Substitutions in a minibinder against 8-oxo-dGTP diphosphatase

A loop glutamate stood out in this site, a negative charge beside a largely hydrophobic stretch of strands. It belonged to the target, an 8-oxo-dGTP diphosphatase from Gammaproteobacteria, and the binder facing it was a three-helix protein of 65 residues. All structures were computed, and each effect on binding was judged from a prediction of the interface rather than measured.

Target sequence: MKQRLQVAVAIIFNAEQQVLIARRHAHQHQGDRWEFPGGKREANETRFQALQREIEEEVGLLVHQAEPMMQIVHDYAELEVELDVWIVSEFSGEAIGKEGQALEWCALADLDNKEFPAANIEIIERLTSLYAI

Starting binder: QLSEYKKEFEELKKRFEKLLDENREIFAPFLKKIEELLESGEDEEILADMLDFAFYLMSKVKKKQ

Backbone model:
């Protein structure tokens, strides 16, 4: 039976039009790459509820408004993963790495100086296109 | 190349052992495919992509439901 996951992904802009990115510092292994905040949607959540919960849990922000940006499907035969990417237009609180991760507000032009998982490259390309820099 | 991918896969399983065990139904087929590619030595590009995605995916599922 094919397994299906949905992962909420947040593109959060501050007033300086910088996007929030995170990096875990547990080890010098493959998991030390930068990423956009987010996580797995639970069975009894709406897409927006999943986004809100993951962002609060991971970085301590309360999401008030967000708009769908894109959905990306990664299909690995027995496992399908859909990245449900949202642009967060309104939030409150101060961002903090609640799991010990490093956080950065990064200008869009500087994202290509950061190492991201391949799965996030399409997101970065769409952001570059949407905000024409 | 293949020996480095085997090392990465063992590290992924070790680092995320609890998460993988708690979500066995979701991940077992995906991990089995990685094992098959490691054993065959074929399609190294697909193997590399799946390993990269596996680490990403573990970071997104690490927080329990």
């Amino acid at each position: 039976m094919k397994q299906r996951l949905q992962v909420a992904v947040a593109i959060i802009f501050n007033a300086e039009q910088q996007v929030l990115i995170a990096r875990r510092h547990a080890h010098q292994h493959q998991g030390d790459r930068w990423e956009f905040p987010g996580g797995k949607r639970e069975a009894n959540e709406t897409r927006f509820q999943a986004l809100q919960r993951e962002i609060e849990e991971e970085v301590g922000l309360l999401v008030h408004q967000a708009e769908p940006m894109m959905q990306i499907v990664h299909d690995y035969a027995e496992l399908e993963v859909e990245l449900d990417v949202w642009i967060v237009s309104e939030f409150s609180g101060e961002a903090i790495g609640k799991e010990g991760q490093a956080l950065e507000w990064c200008a869009l032009a500087d994202l290509d100086n950061k190492e991201f998982p391949a799965a996030n490259i399409e997101i970065i390309e769409r952001l570059t296109s949407l905000y024409a820099i | 190349q293949l020996s480095e991918y085997k090392k990465e896969f063992e590290e992924l399983k070790k680092r995320f052992e609890k998460l993988l065990d708690e979500n066995r139904e979701i991940f077992a087929p995906f991990l089995k495919k990685i094992e098959e590619l490691l054993e065959s030595g074929e399609d190294e590009e697909i193997l590399a992509d799946m390993l990269d995605f596996a680490f990403y995916l573990m970071s997104k599922v690490k927080k329990k439901q």

The binder's third helix supplied most of the starting interface. Its F53, Y56 and L57 lay against the target's strands, its D52 formed a salt bridge with target R33, and its S59 and K60 reached that glutamate, E35. The second helix rested on target L5, Y76 and L79, while the first met the target loop bearing H29 and Q30. Each design was made from, and compared with, the best binder up to that point, called the parent sequence.

1. The first design combined E8G and Y56F. Binder E8 had hydrogen-bonded to target Q30, and Y56 had sat against target L83, P117 and A119 while hydrogen-bonding to N120. Predicted binding was about the same. F56 kept the hydrophobic contacts without the hydrogen bond, and G8 only grazed target H29. The tyrosine hydroxyl seemed dispensable, although new contacts, including a salt bridge from binder K63 to target E42, may have compensated.

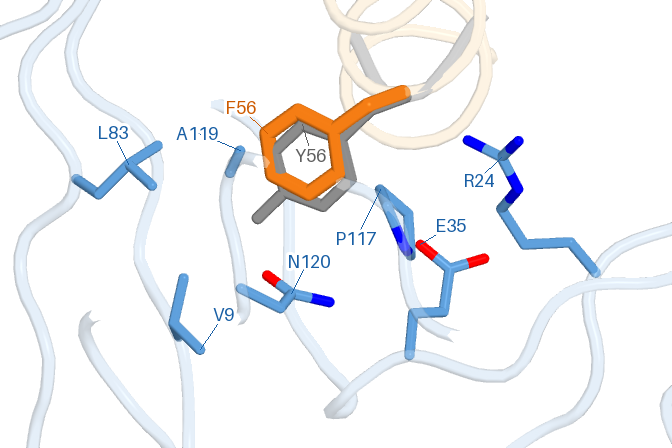
Y56F is shown near target L83, P117, A119 and N120, with the old side chain gray, the new one orange and target residues blue. Dashes in these pictures mark polar contacts in a single prediction; the description keeps to bonds found in a majority of the models.

2. F53Y and K60L both altered the third helix. F53 had touched target H74, Y76, V81 and A119. K60 had lain along target V7, G38 and G39, forming a salt bridge with E35 and hydrogen bonds to the backbone of F36 and K40. The pair weakened predicted binding. Y53 added a hydrogen bond to target H74, but L60 retained only the packing against V7 and G38. Losing the lysine's polar contacts was a plausible cost, though the tyrosine may have contributed.

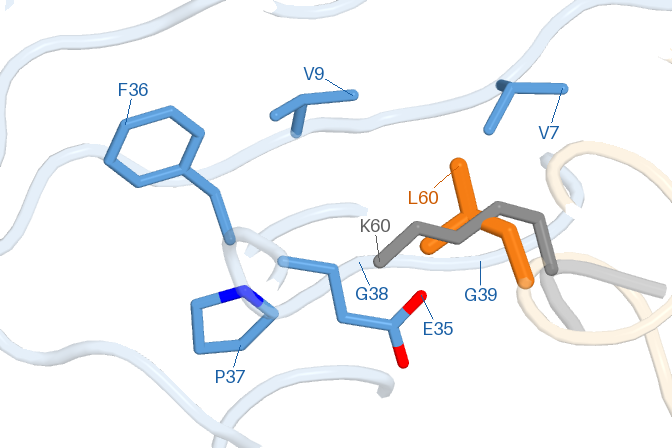
K60L is shown with target V7, E35, F36, G38 and G39.

3. K63D and K64R changed the binder's tail, where neither lysine had held a steady contact with the target. Predicted binding was essentially unchanged. D63 found no lasting partner and R64 merely brushed target E57, so these positions probably lay too far out for even a charge reversal to matter.

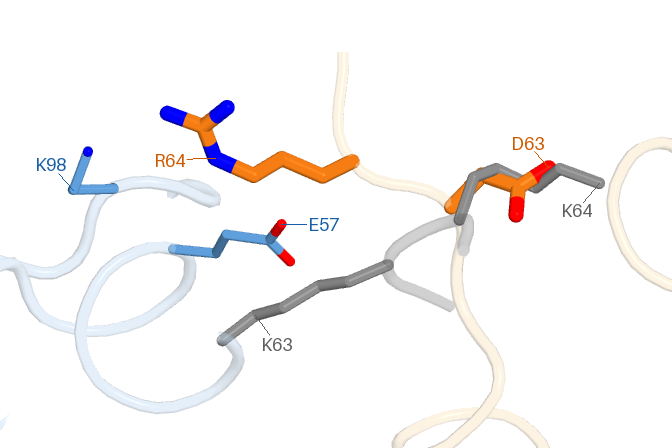
K63D and K64R appear with target E57 and K98, with the old binder superimposed on the new pose.

4. E25Q replaced a second-helix residue that had grazed target Q3, and Y56I replaced the ring lying among target L83, P117, A119 and N120. This design had weaker predicted binding. Q25 stayed marginal, whereas I56 reached only target P117, and the hydrogen bonds from binder D52 to target A118 and from binder S59 to target E35 disappeared. A short, branched side chain probably could not fill the ring's space.

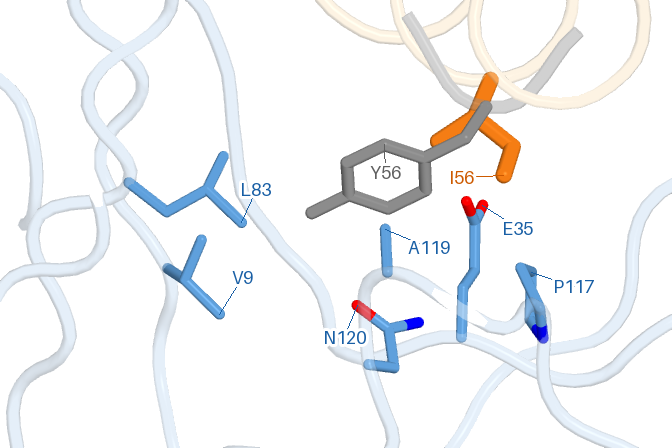
Y56I is drawn among target L83, P117, A119 and N120.

5. Y56L came alone, replacing the tyrosine that had spanned target L83, P117 and A119 and bonded to N120. Predicted binding was far weaker. Like isoleucine, leucine touched only target P117. Since phenylalanine had been tolerated, the likely requirement was the reach and flat face of an aromatic ring, beyond hydrophobicity alone.

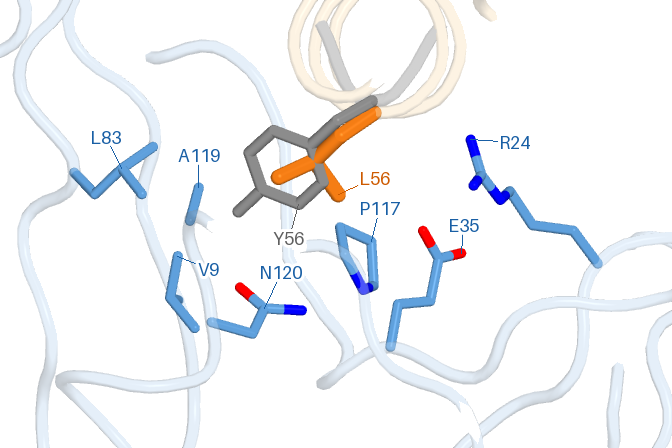
Target L83, P117, A119 and N120 are shown around Y56L.

6. Y56A cut the same side chain back to a methyl group, and K64L replaced a tail lysine with no steady partner. Predicted binding fell sharply. The binder could not be placed reliably, leaving no new contacts to interpret. Given the Y56L result, the missing ring was the likelier cause.

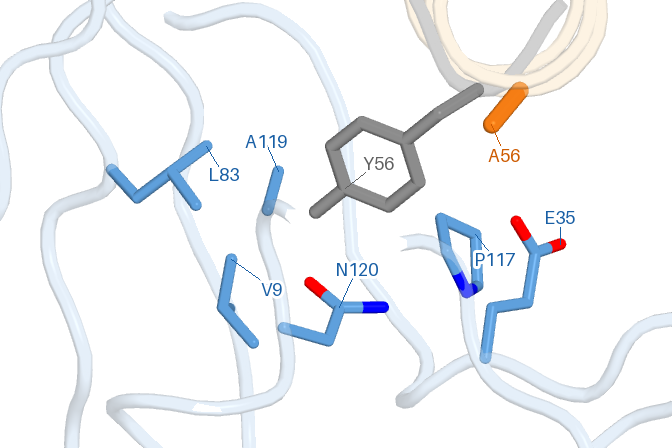
Y56A is shown beside target L83, P117, A119 and N120.

7. S59K and V61E flanked binder K60 at the end of the third helix. S59 had hydrogen-bonded to target E35, and V61 had rested against target K40. The result was much weaker predicted binding, with no dependable bound arrangement. Each new charge looked complementary to its target neighbor, but the longer side chains may have been hard to accommodate. Their effects could not be separated.

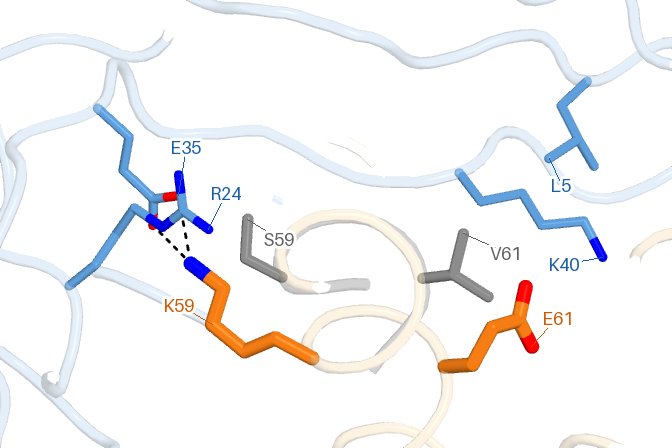
S59K and V61E appear with target L5, R24, E35 and K40.

8. I26L and F30L lay on the second helix, where I26 had touched target Q3 and L5, and F30 target Y76 and L79. Predicted binding held about level. L26 met target Q3 and L79, L30 kept Y76, and binder P29 picked up both Y76 and L79. Binder S59 and K60 lost some contacts. This hydrophobic patch apparently could repack without much net cost.

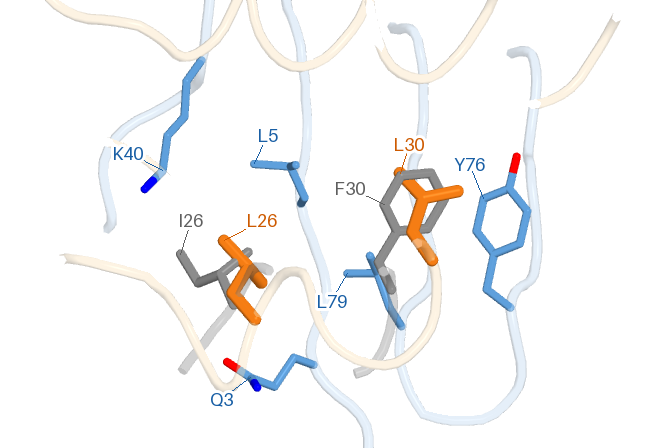
I26L and F30L are drawn with target Q3, L5, Y76 and L79.

9. I26F was paired with V61E, changing the residues that had leaned on target Q3 and L5 and on target K40, respectively. Binding was predicted to be far weaker. F26 added target L79 and E61 formed a salt bridge with K40, yet binder Y56 lost target L83 and its hydrogen bond to N120. The local gains may have come at the price of unseating the third helix. Both designs containing V61E fared badly, although neither isolated it.

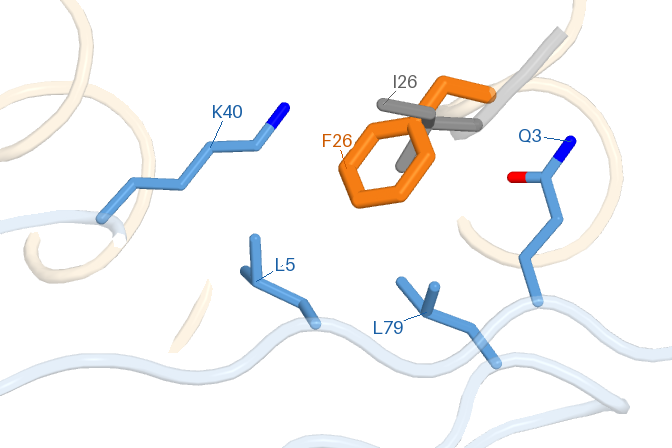
I26F is shown with target Q3, L5, K40 and L79.

10. E8T and S59D replaced the hydrogen-bond partners of target Q30 and E35, respectively. There was no appreciable change in predicted binding. Neither new residue kept a steady contact, suggesting that both bonds were expendable. It also made the lost serine bond an unlikely explanation for design 7.

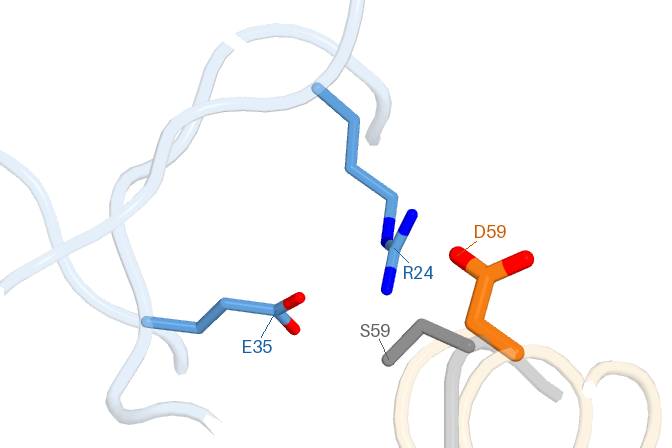
S59D appears beside target R24 and E35.

11. D49F put a ring on the third helix where the aspartate had only skimmed target Y76. Predicted binding became weaker. F49 settled against target H74 and A118, while binder V61, just past the far end of the helix, lost target K40. The added bulk may have shifted the helix, though the contacts did not establish a cause.

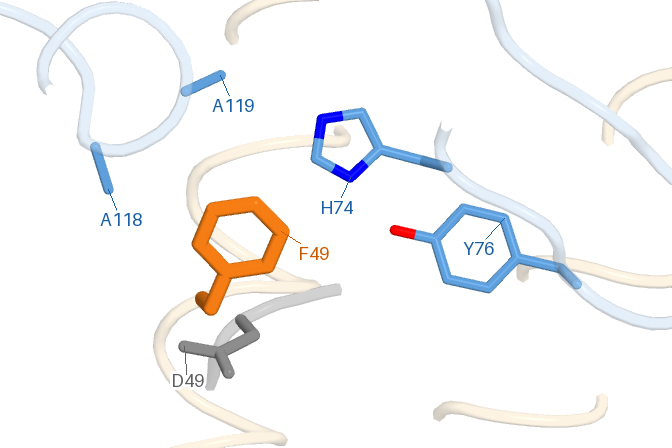
D49F is drawn with target H74, Y76, A118 and A119.

12. R15N changed a first-helix residue at the fringe of target H29, and F27H a second-helix residue that had lain against target L79. Predicted binding dropped steeply, and no trustworthy placement emerged. A polar histidine may have suited the hydrophobic patch poorly, or either substitution may have disturbed the binder's own fold.

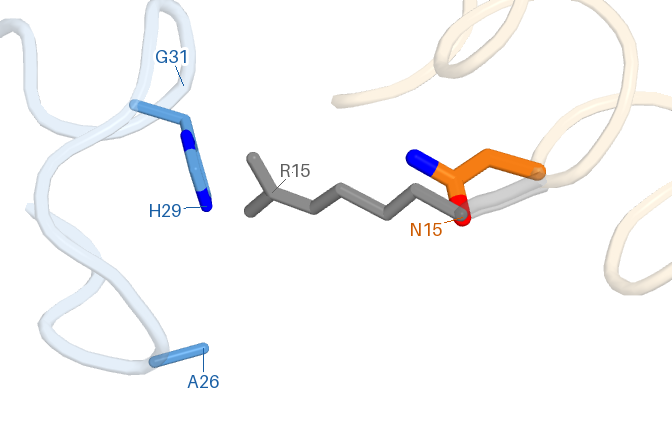
R15N is shown near target A26, H29 and G31, with the variant superimposed on the earlier design's pose.

13. E8S and D49Y replaced the glutamate bonded to target Q30 and the aspartate just within reach of target Y76. This pair gave far weaker predicted binding and left the binder's position uncertain. Glycine and threonine had been tolerated at position 8, while D49F had been harmful, so suspicion fell on the large ring at 49.

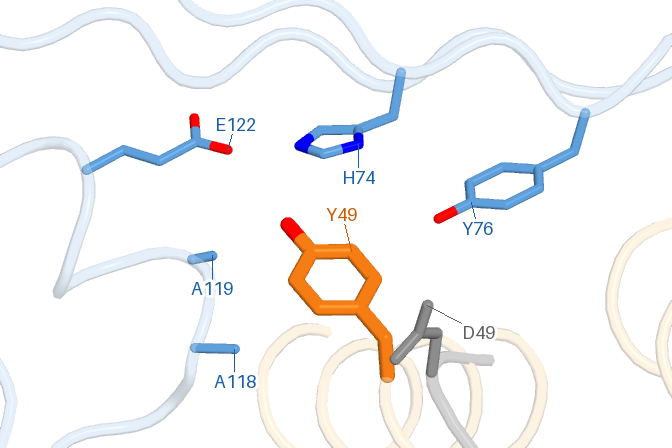
D49Y appears with target H74, Y76, A118 and E122.

14. E11P and E25D altered the first and second helices, where E11 had rested on target H29 and E25 had brushed target Q3. Predicted binding was weaker. P11 had no steady contact, D25 remained peripheral, and binder E22 came near the like charge of target E42. Proline lacks the backbone hydrogen that a helix uses for bonding, and aspartate is a poor helix former, so either might have unsettled the scaffold.

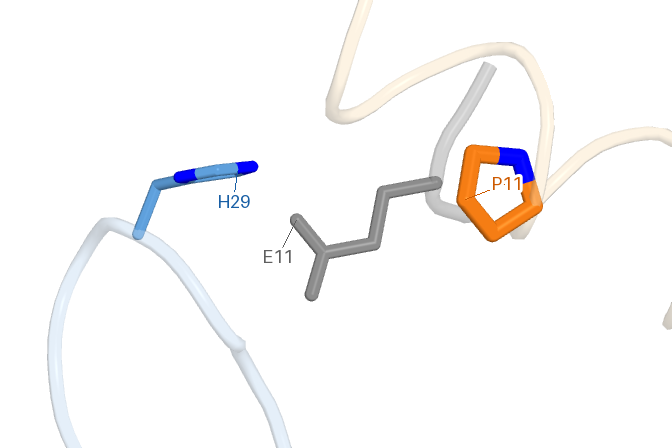
E11P is shown beside target H29.

15. F53L, made alone, replaced the third-helix ring that had contacted target H74, Y76, V81 and A119. Predicted binding was stronger, and this design became the parent sequence. L53 kept target H74, Y76 and V81 but gave up A119, and binder K33 gained a contact with target E78. The smaller side chain probably fitted the strand surface more comfortably.

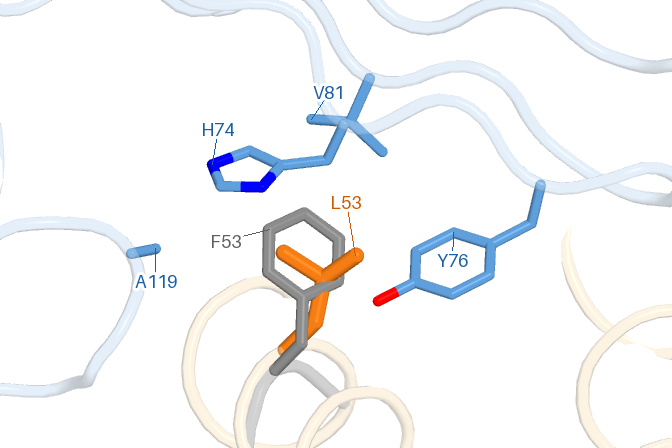
F53L is drawn among target H74, Y76, V81 and A119.

16. F55I and K60R were added to the parent sequence carrying L53. There, F55 had touched target H27, and K60 had kept its network with target E35 and the backbone of F36 and K40. Predicted binding was much weaker, and the complex could not be modelled with confidence. Arginine preserved the charge, but its broad guanidinium group may not have fitted where the lysine did. The β-branched isoleucine could also have strained the helix.

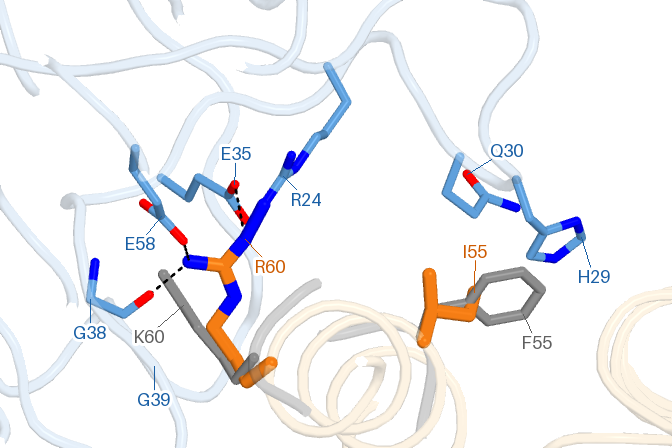
K60R and F55I appear with target H29, Q30, E35, G38 and G39.

17. E8M and P29G came together. In the parent sequence, E8 had only grazed target Q30, and P29, in the second helix, had leaned on target E78. Predicted binding strengthened, and both substitutions were carried forward with L53. M8 lay against target Q30, while G29 scarcely reached E78. Binder F27 gained packing with target L79, as did binder Y56 with target N120, although binder K62 lost a salt bridge to target E99. The methionine's contact, a helix relaxed by losing proline, or both could have accounted for the gain.

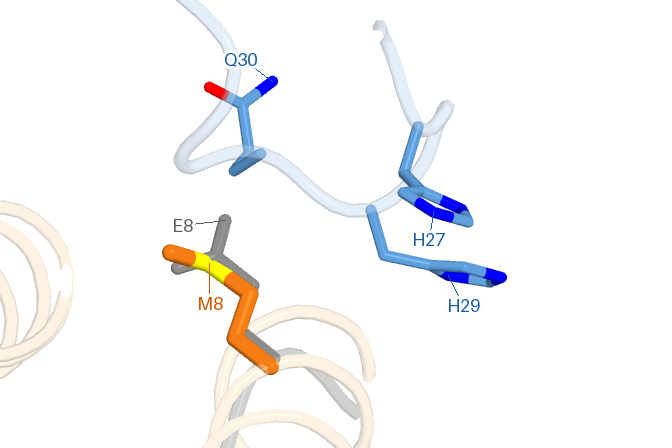
E8M is shown with target H27, H29 and Q30.

18. E11H replaced a first-helix glutamate that by then made only glancing contact with target H29. Predicted binding stayed much as it was, and the parent sequence was kept. H11 did settle against target H29, but this contact at the rim apparently added little.

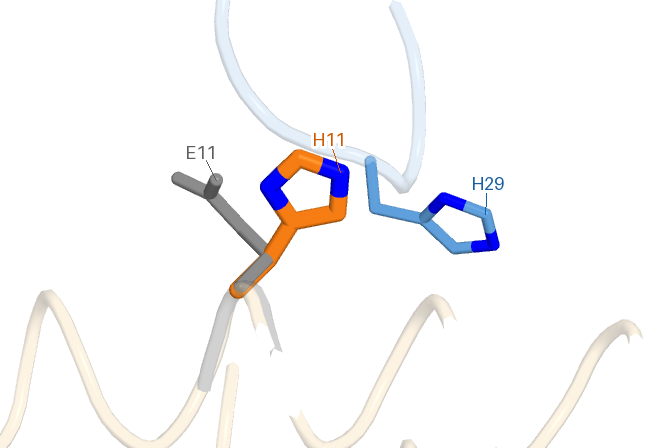
E11H is drawn next to target H29.

19. L53Y put a ring where the leucine of the parent sequence had touched target H74 and Y76. The substitution weakened predicted binding. Y53 kept those neighbors, added target V81 and A119, and hydrogen-bonded to H74, so the contacts alone did not explain the loss. Leucine had now outperformed both aromatic residues, suggesting that a ring crowded this position.

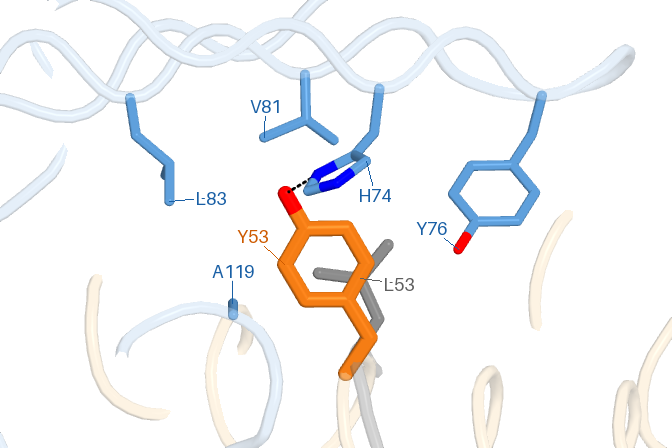
L53Y is shown among target H74, Y76, V81 and A119.

The best binder overall was design 17, carrying E8M, P29G and F53L. Its predicted binding was far stronger than that of the starting binder, and its interface was modelled with confidence.

Final binder: QLSEYKKMFEELKKRFEKLLDENREIFAGFLKKIEELLESGEDEEILADMLDLAFYLMSKVKKKQ

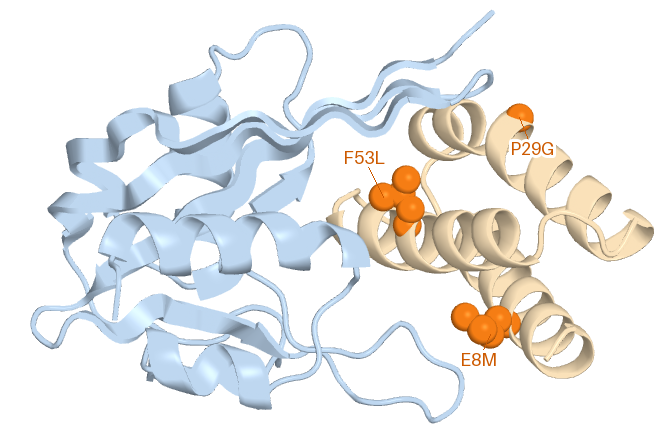
The whole final complex is shown with the target pale blue, the binder pale orange and the side chains that differ from the start as orange spheres.

The predictions favored a binder anchored by its third helix. Position 56 called for an aromatic ring against target L83, P117 and A119, with the hydroxyl apparently optional, whereas position 53 did best with leucine against target H74 and Y76. Lysine was preferred at 60, reaching target E35 and the neighboring backbone, although it was only ever replaced alongside another substitution. Binder M50, D52 and L57 kept their contacts with target Y76, R33 and the L5 and V81 patch, respectively, but were never varied.

Around that core, the predictions favored hydrophobic side chains at binder positions 26, 27 and 30, and methionine at 8 together with glycine at 29. They disfavored aliphatic residues at 56 and aromatic rings at 49 or 53. Less certainly, since these came in pairs, they also argued against proline at 11, histidine at 27, lysine at 59 and glutamate at 61. An extra hydrogen bond or salt bridge did not reliably strengthen predicted binding, which appeared to depend more on the size and shape of the side chains along the third helix.